This site on the acetone carboxylase gamma subunit from Streptosporangiaceae poses a mixed chemical problem. Nonpolar side chains lie among charges, hydroxyls and loop backbone, so a binder must cover greasy patches without stranding polar groups away from water.

Target sequence: MSPVPKLVCLCGYIHDLSPIPDKGYVIFPDAAPEIILWPTKKQVDTDERTKAIVTKTGLLYECPDCGRLMWQKQGETEFRIYRPE

Starting nanobody (VHH): QVQLVESGGGLVQAGGTLKLSCAASGSISGFTLLAWYRQAPGKQRELVASIFSDGITSYADSVKGRFTISKDNAENTLYLRMNSLKPEDTAVYYCKAEDLFRRYGSEYWGQGTQVTVSS

Numbering runs sequentially along each chain, not by an antibody scheme. All structures are predicted, and every outcome comes from scoring those models rather than from measurement. Each design makes swaps in the reference, the best design so far.

At the start, the binder's CDR2 loop meets target P39, V44, T46 and R49. CDR3 reaches from the target's N-terminus across I20 and D22 to I53 and T57, while CDR1 also touches target I20.

## Design 1

F52Y, I56R and R103Y together rank worse. In the reference, binder F52 rests against target T46 and R49, I56 covers target P39 and V44, and R103 hydrogen-bonds to the backbone of target T57. No reliable pose emerges, though a charge at position 56 plausibly suits its nonpolar neighbours poorly.

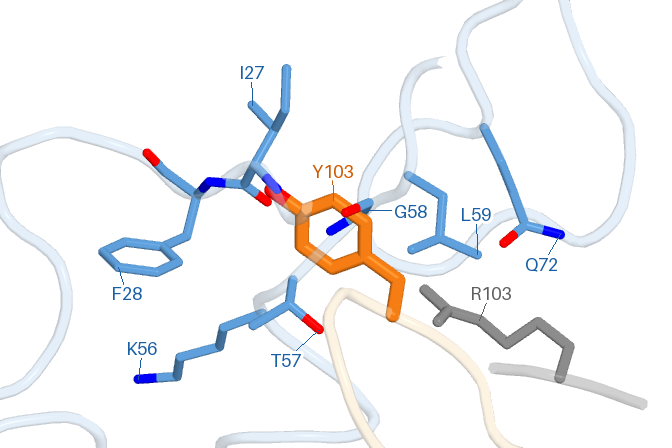
R103Y is overlaid on the reference pose near target T57 and Q72, with the old side chain gray, the new orange and the target blue. These views use one predicted model apiece and draw its polar contacts as dashes; only those that persist from model to model count as bonds in the text.

## Design 2

Pairing F52L with Y104G is predicted to be damaging. The binder gives up two aromatic rings, one against target T46 and R49 and one against target P5. Lost packing is a reasonable explanation, but the new arrangement is uncertain.

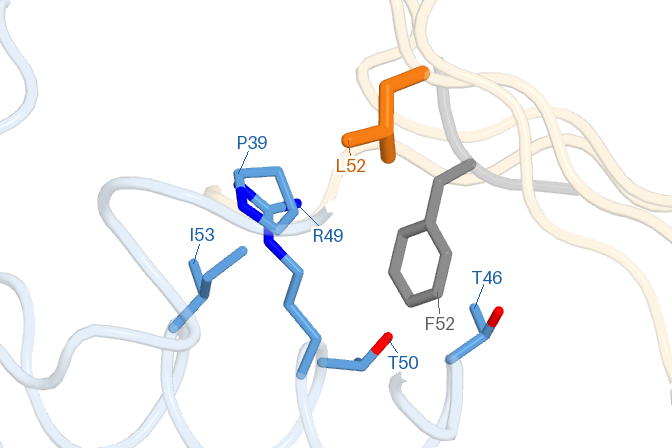
F52L is shown beside target T46, R49 and I53.

## Design 3

With R103T and Y104W, predicted affinity rises. Binder position 103 trades its hydrogen bond to the target T57 backbone for one to target Q72. Where tyrosine met only target P5, the broader tryptophan also reaches target V4, L17, L59 and F79. Covering this nonpolar patch probably helps, although neither swap is tested alone. Both enter the reference.

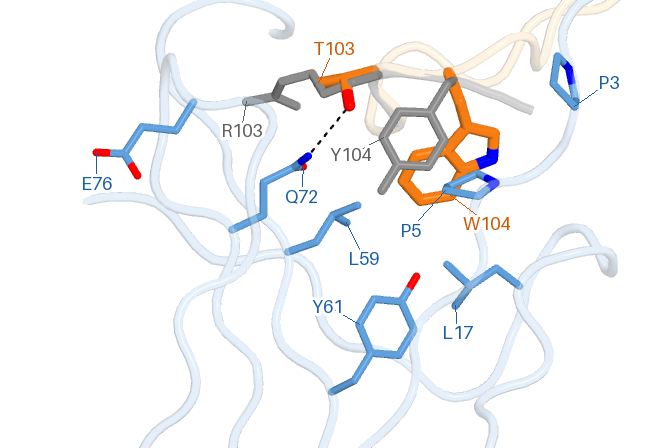
Y104W and R103T appear among target P5, L17, L59 and Q72.

## Design 4

F52N with D54E ranks far worse. Binder F52 had covered target T46, R49 and I53, while D54 formed a salt bridge with target R49. Asparagine offers less nonpolar surface, and glutamate holds its charge farther out. Either could matter, and no dependable pose separates them.

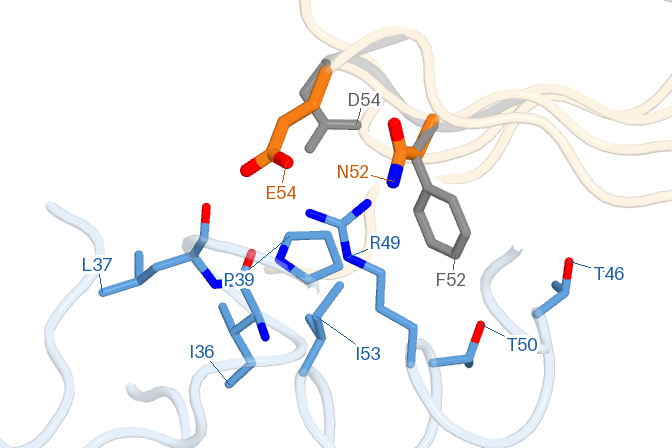
F52N and D54E are overlaid on the reference pose near target T46, R49 and I53.

## Design 5

Predicted affinity falls sharply with S50L and S58I. Both binder serines had hydrogen-bonded to target T46. Their replacements lack hydroxyls and may crowd that threonine, though the model is too uncertain to show it.

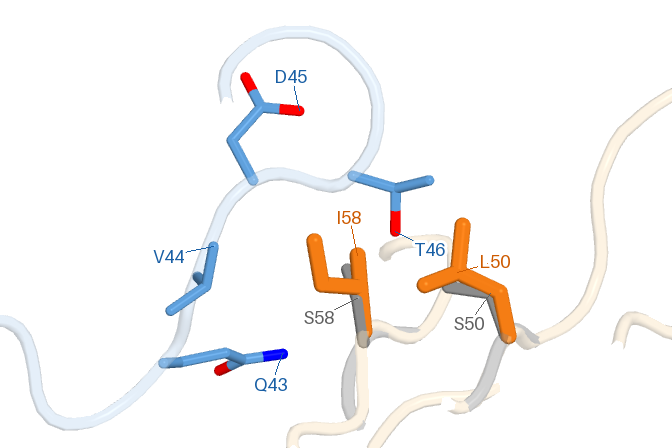
S58I and S50L are laid onto the reference pose around target V44 and T46.

## Design 6

R102Y and T103H are predicted to be severely damaging. Binder R102 had paired with target D22 and hydrogen-bonded to the backbone of target L17 and P19, while T103 engaged target Q72. Tyrosine cannot keep the salt bridge, and two new rings may fit poorly. Their placement is unresolved.

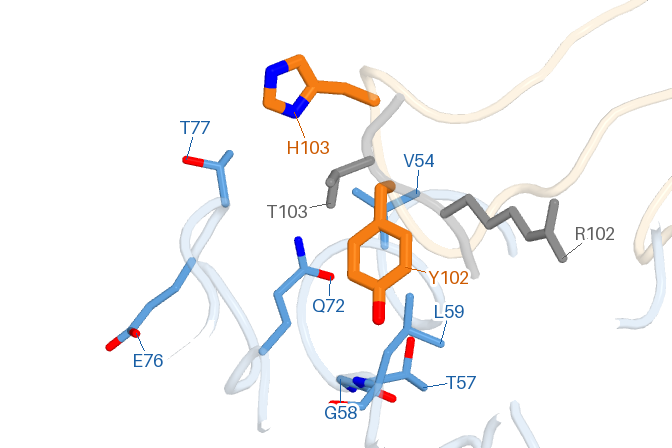
R102Y and T103H are superimposed on the reference pose near target L59 and Q72.

## Design 7

Combining S50Y and F101P ranks far worse, with no trustworthy pose. Binder F101 had nestled against target V26, I53 and T57. Proline removes that aromatic surface and constrains the loop, while tyrosine at binder position 50 may be too large beside target T46.

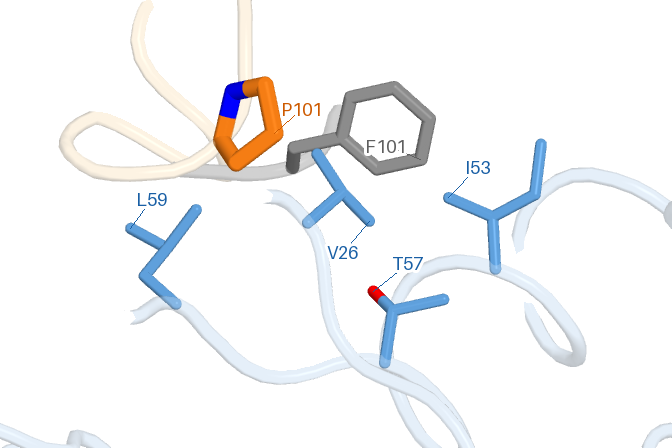
F101P is overlaid on the reference pose by target V26, I53 and T57.

## Design 8

Under F52Y and G105R, predicted affinity decreases greatly. Binder Y52 adds hydrogen bonds to target T46 and T50 but leaves target I53. Replacing a glycine that grazed target S2, R105 engages target P19, I20 and D22. The pose shifts, however, and binder R102 loses its bonds to the target backbone while D99 leaves target I20. The new contacts may not repay those displaced.

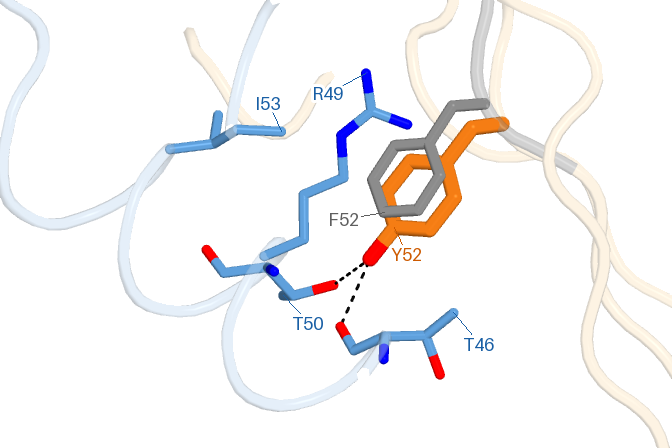
F52Y is shown against target T46, R49, T50 and I53.

## Design 9

I56V plus S58A ranks far worse. One swap shortens the side chain covering target P39 and V44, and the other deletes a hydroxyl bonded to target T46. CDR2 may fit more loosely, but no reliable pose confirms this.

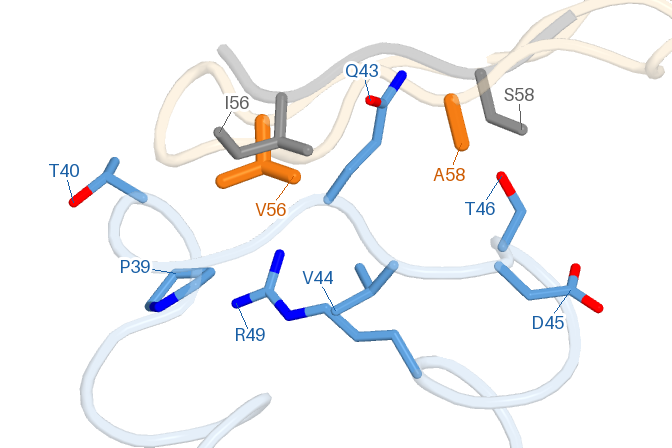
I56V and S58A appear beside target P39, V44 and T46.

## Design 10

Y59Q, G105N and Y108F are predicted to be advantageous. All three old residues only brushed the target, as binder Q59 still does. N105 now hydrogen-bonds to the backbone of target S18 and joins F108 against target I20, which may explain the gain.

Nearby, binder R102 exchanges its backbone partners for target L59 and Y61, and D99 leaves target I20. The swaps share the credit, and all carry forward.

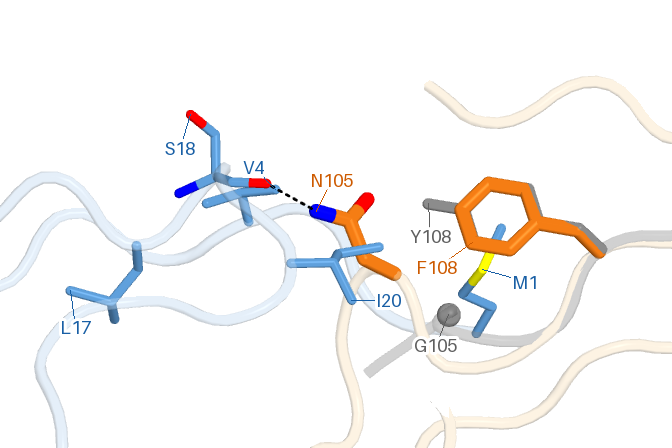
G105N and Y108F appear near target S18 and I20, with the old binder laid onto the new pose.

## Design 11

With G30L, I56F and T103I, predicted affinity falls steeply. Binder G30 had skimmed target I20 and P21, I56 lay against target P39, K42 and V44, and T103 shared a backbone hydrogen bond with target S2. Every swap adds bulk, so crowding is plausible, though the new contacts are unknown.

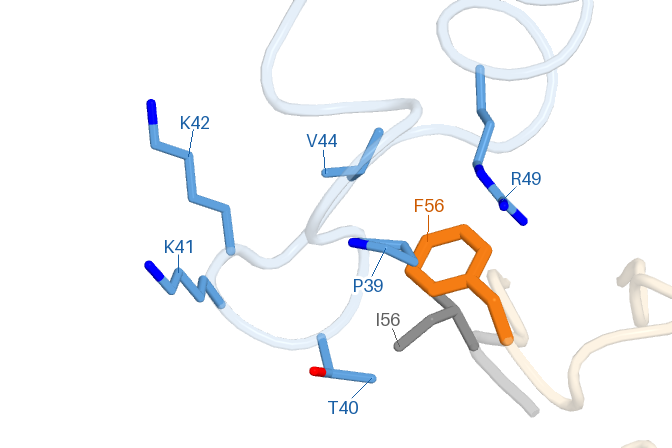
I56F is shown near target P39, K42 and V44.

## Design 12

F31M, F52E and W104F rank far worse and yield no convincing pose. The binder loses rings beside target I20 and I53, and gains a charge where F52 supplied nonpolar packing. Phenylalanine at 104 also lacks the reach with which tryptophan spanned target V4, P5, L17 and L59. Any of these could contribute.

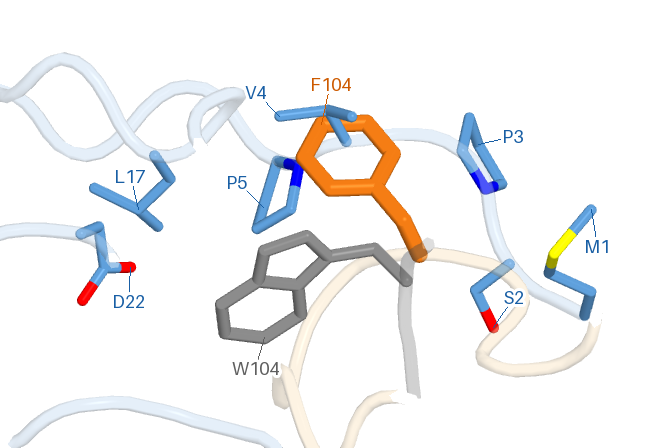
W104F is overlaid on the reference pose among target V4, P5 and L17.

## Design 13

Predicted affinity decreases markedly with L33F, F52L and T57D. Binder L33 and F52 had both touched target T46. Binder T57 had paired its backbone with target K42 and V44 and hydrogen-bonded to target Q43. Aspartate may support that backbone shape less well, but the pose is undetermined.

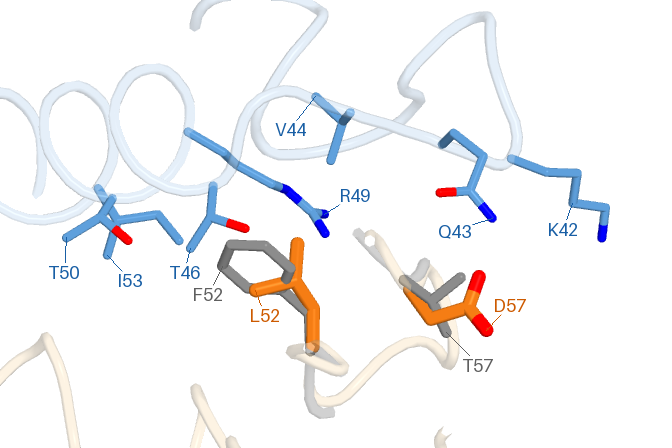
F52L and T57D are laid onto the reference pose near target Q43, T46 and R49.

## Design 14

S50F, E107K and F108Y are predicted to be highly damaging. Binder E107 had scarcely met target M1, and F108 leaned on target I20. No clear pose results, but a large residue again replaces binder S50, suggesting little room beside target T46.

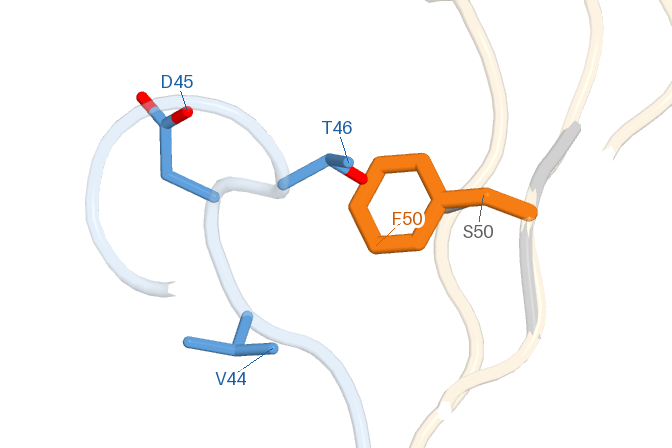
S50F is superimposed on the reference pose beside target V44, D45 and T46.

## Design 15

S58G with R102K ranks better and becomes the reference. Binder position 58 gives up hydrogen bonds to target V44 and T46, and K102 only grazes target D22, L59 and Y61, where arginine had firmer contacts. Elsewhere, binder S50 settles against target T46, D99 regains target I20 and T103 regains target Q72, while other contacts lapse. These exchanges do not clearly explain the gain.

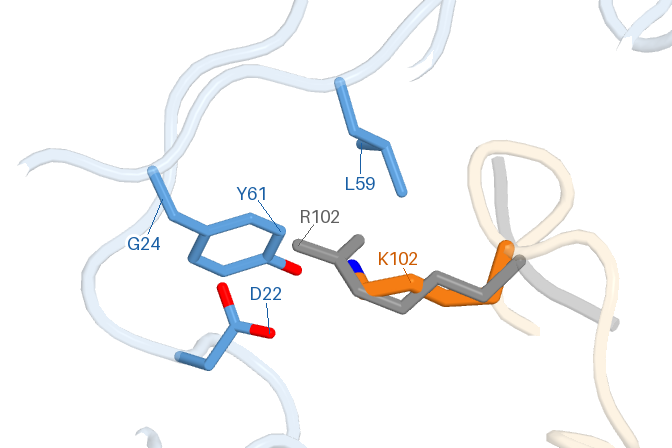
R102K is shown near target D22, L59 and Y61.

## Design 16

After F31M, D54N and T57D, predicted affinity falls sharply. Neutral asparagine cannot keep the salt bridge to target R49. The other swaps alter the binder's partners for target I20 and Q43, and both appeared in earlier low-ranking designs. Without a dependable pose, the cause stays open.

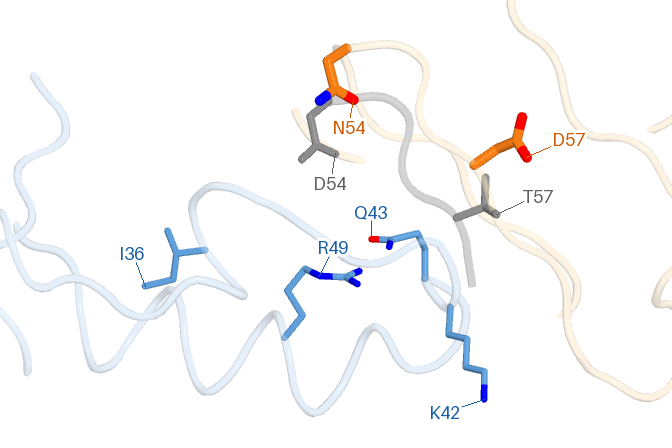
T57D and D54N appear with target K42, Q43 and R49.

## Design 17

I56Q, F101Y and S106T together rank far worse. Binder Y101 keeps the contacts with target V26, I53 and T57, and position 106 loses only a glancing touch on target I20. Q56, however, merely skims the target P39 and V44 surface that isoleucine covered. The pose shifts, and binder T57 loses its backbone bond to target K42. Polar glutamine on a nonpolar patch is the likeliest cause.

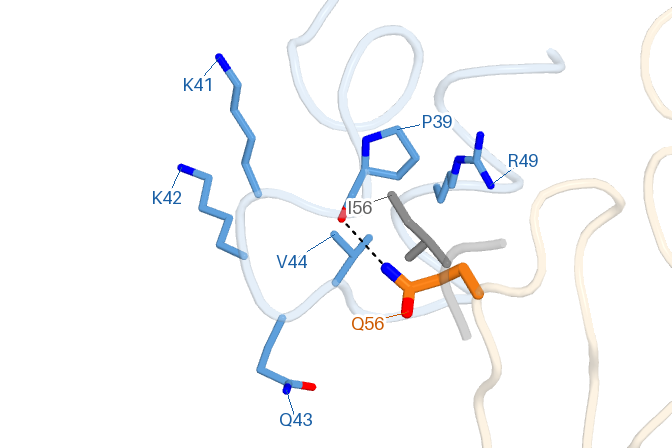
I56Q is shown among target P39, K42 and V44.

## Design 18

K102R with N105G ranks worse. Binder R102 restores the salt bridge to target D22. G105 keeps the backbone hydrogen bond to target S2 but loses asparagine's packing against target M1. The recovered charge pair apparently does not outweigh the other changes.

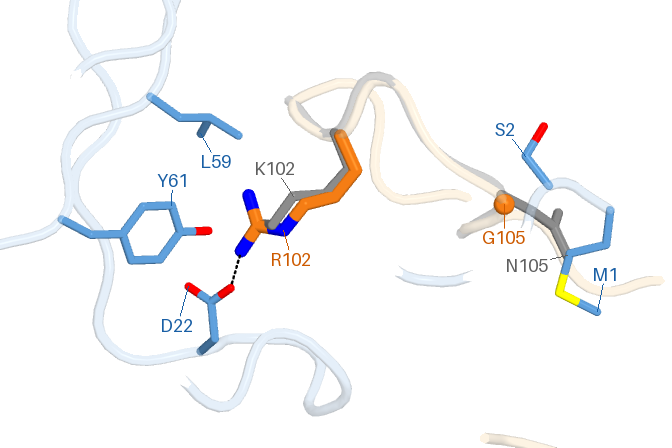
K102R and N105G appear near target M1, S2 and D22.

## What this target wants

Design 15 is the best overall and ranks far better than the start. It carries S58G, Y59Q, R102K, R103T, Y104W, G105N and Y108F.

Final sequence: QVQLVESGGGLVQAGGTLKLSCAASGSISGFTLLAWYRQAPGKQRELVASIFSDGITGQADSVKGRFTISKDNAENTLYLRMNSLKPEDTAVYYCKAEDLFKTWNSEFWGQGTQVTVSS

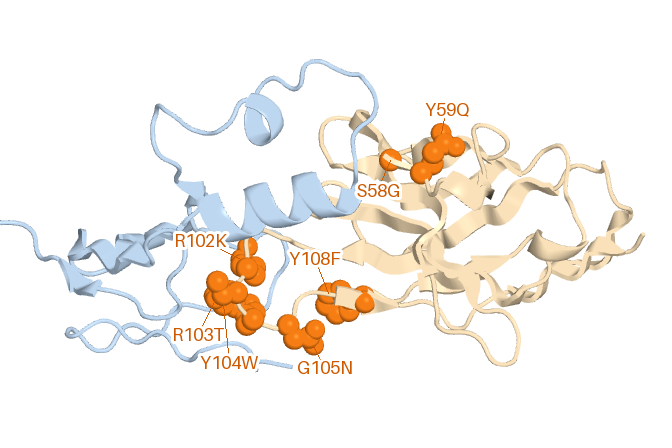
The final complex shows the target in pale blue, the binder in pale orange and side chains changed from the start as orange spheres.

Because swaps always come in groups, preferences at single positions are inferences. In CDR2, the predictions favor a close fit: small S50 beside target T46, aromatic F52 along the target helix, acidic D54 opposite target R49, and branched, nonpolar I56 over target P39 and V44. Binder T57 adds backbone pairing with the adjoining target loop.

In CDR3, they favor nonpolar L100 and F101 around target I53, and a broad W104 ring across target V4, P5, L17 and L59. Modest polar residues suit binder positions 103 and 105, and binder F31 and F108 cover target I20. A salt bridge from binder 102 and a hydroxyl at binder 58 appear dispensable.

The predictions argue against bulk at binder position 50, replacing F52 or I56, and shrinking the ring at 104. They also caution against prizing an extra hydrogen bond or salt bridge when it costs existing packing.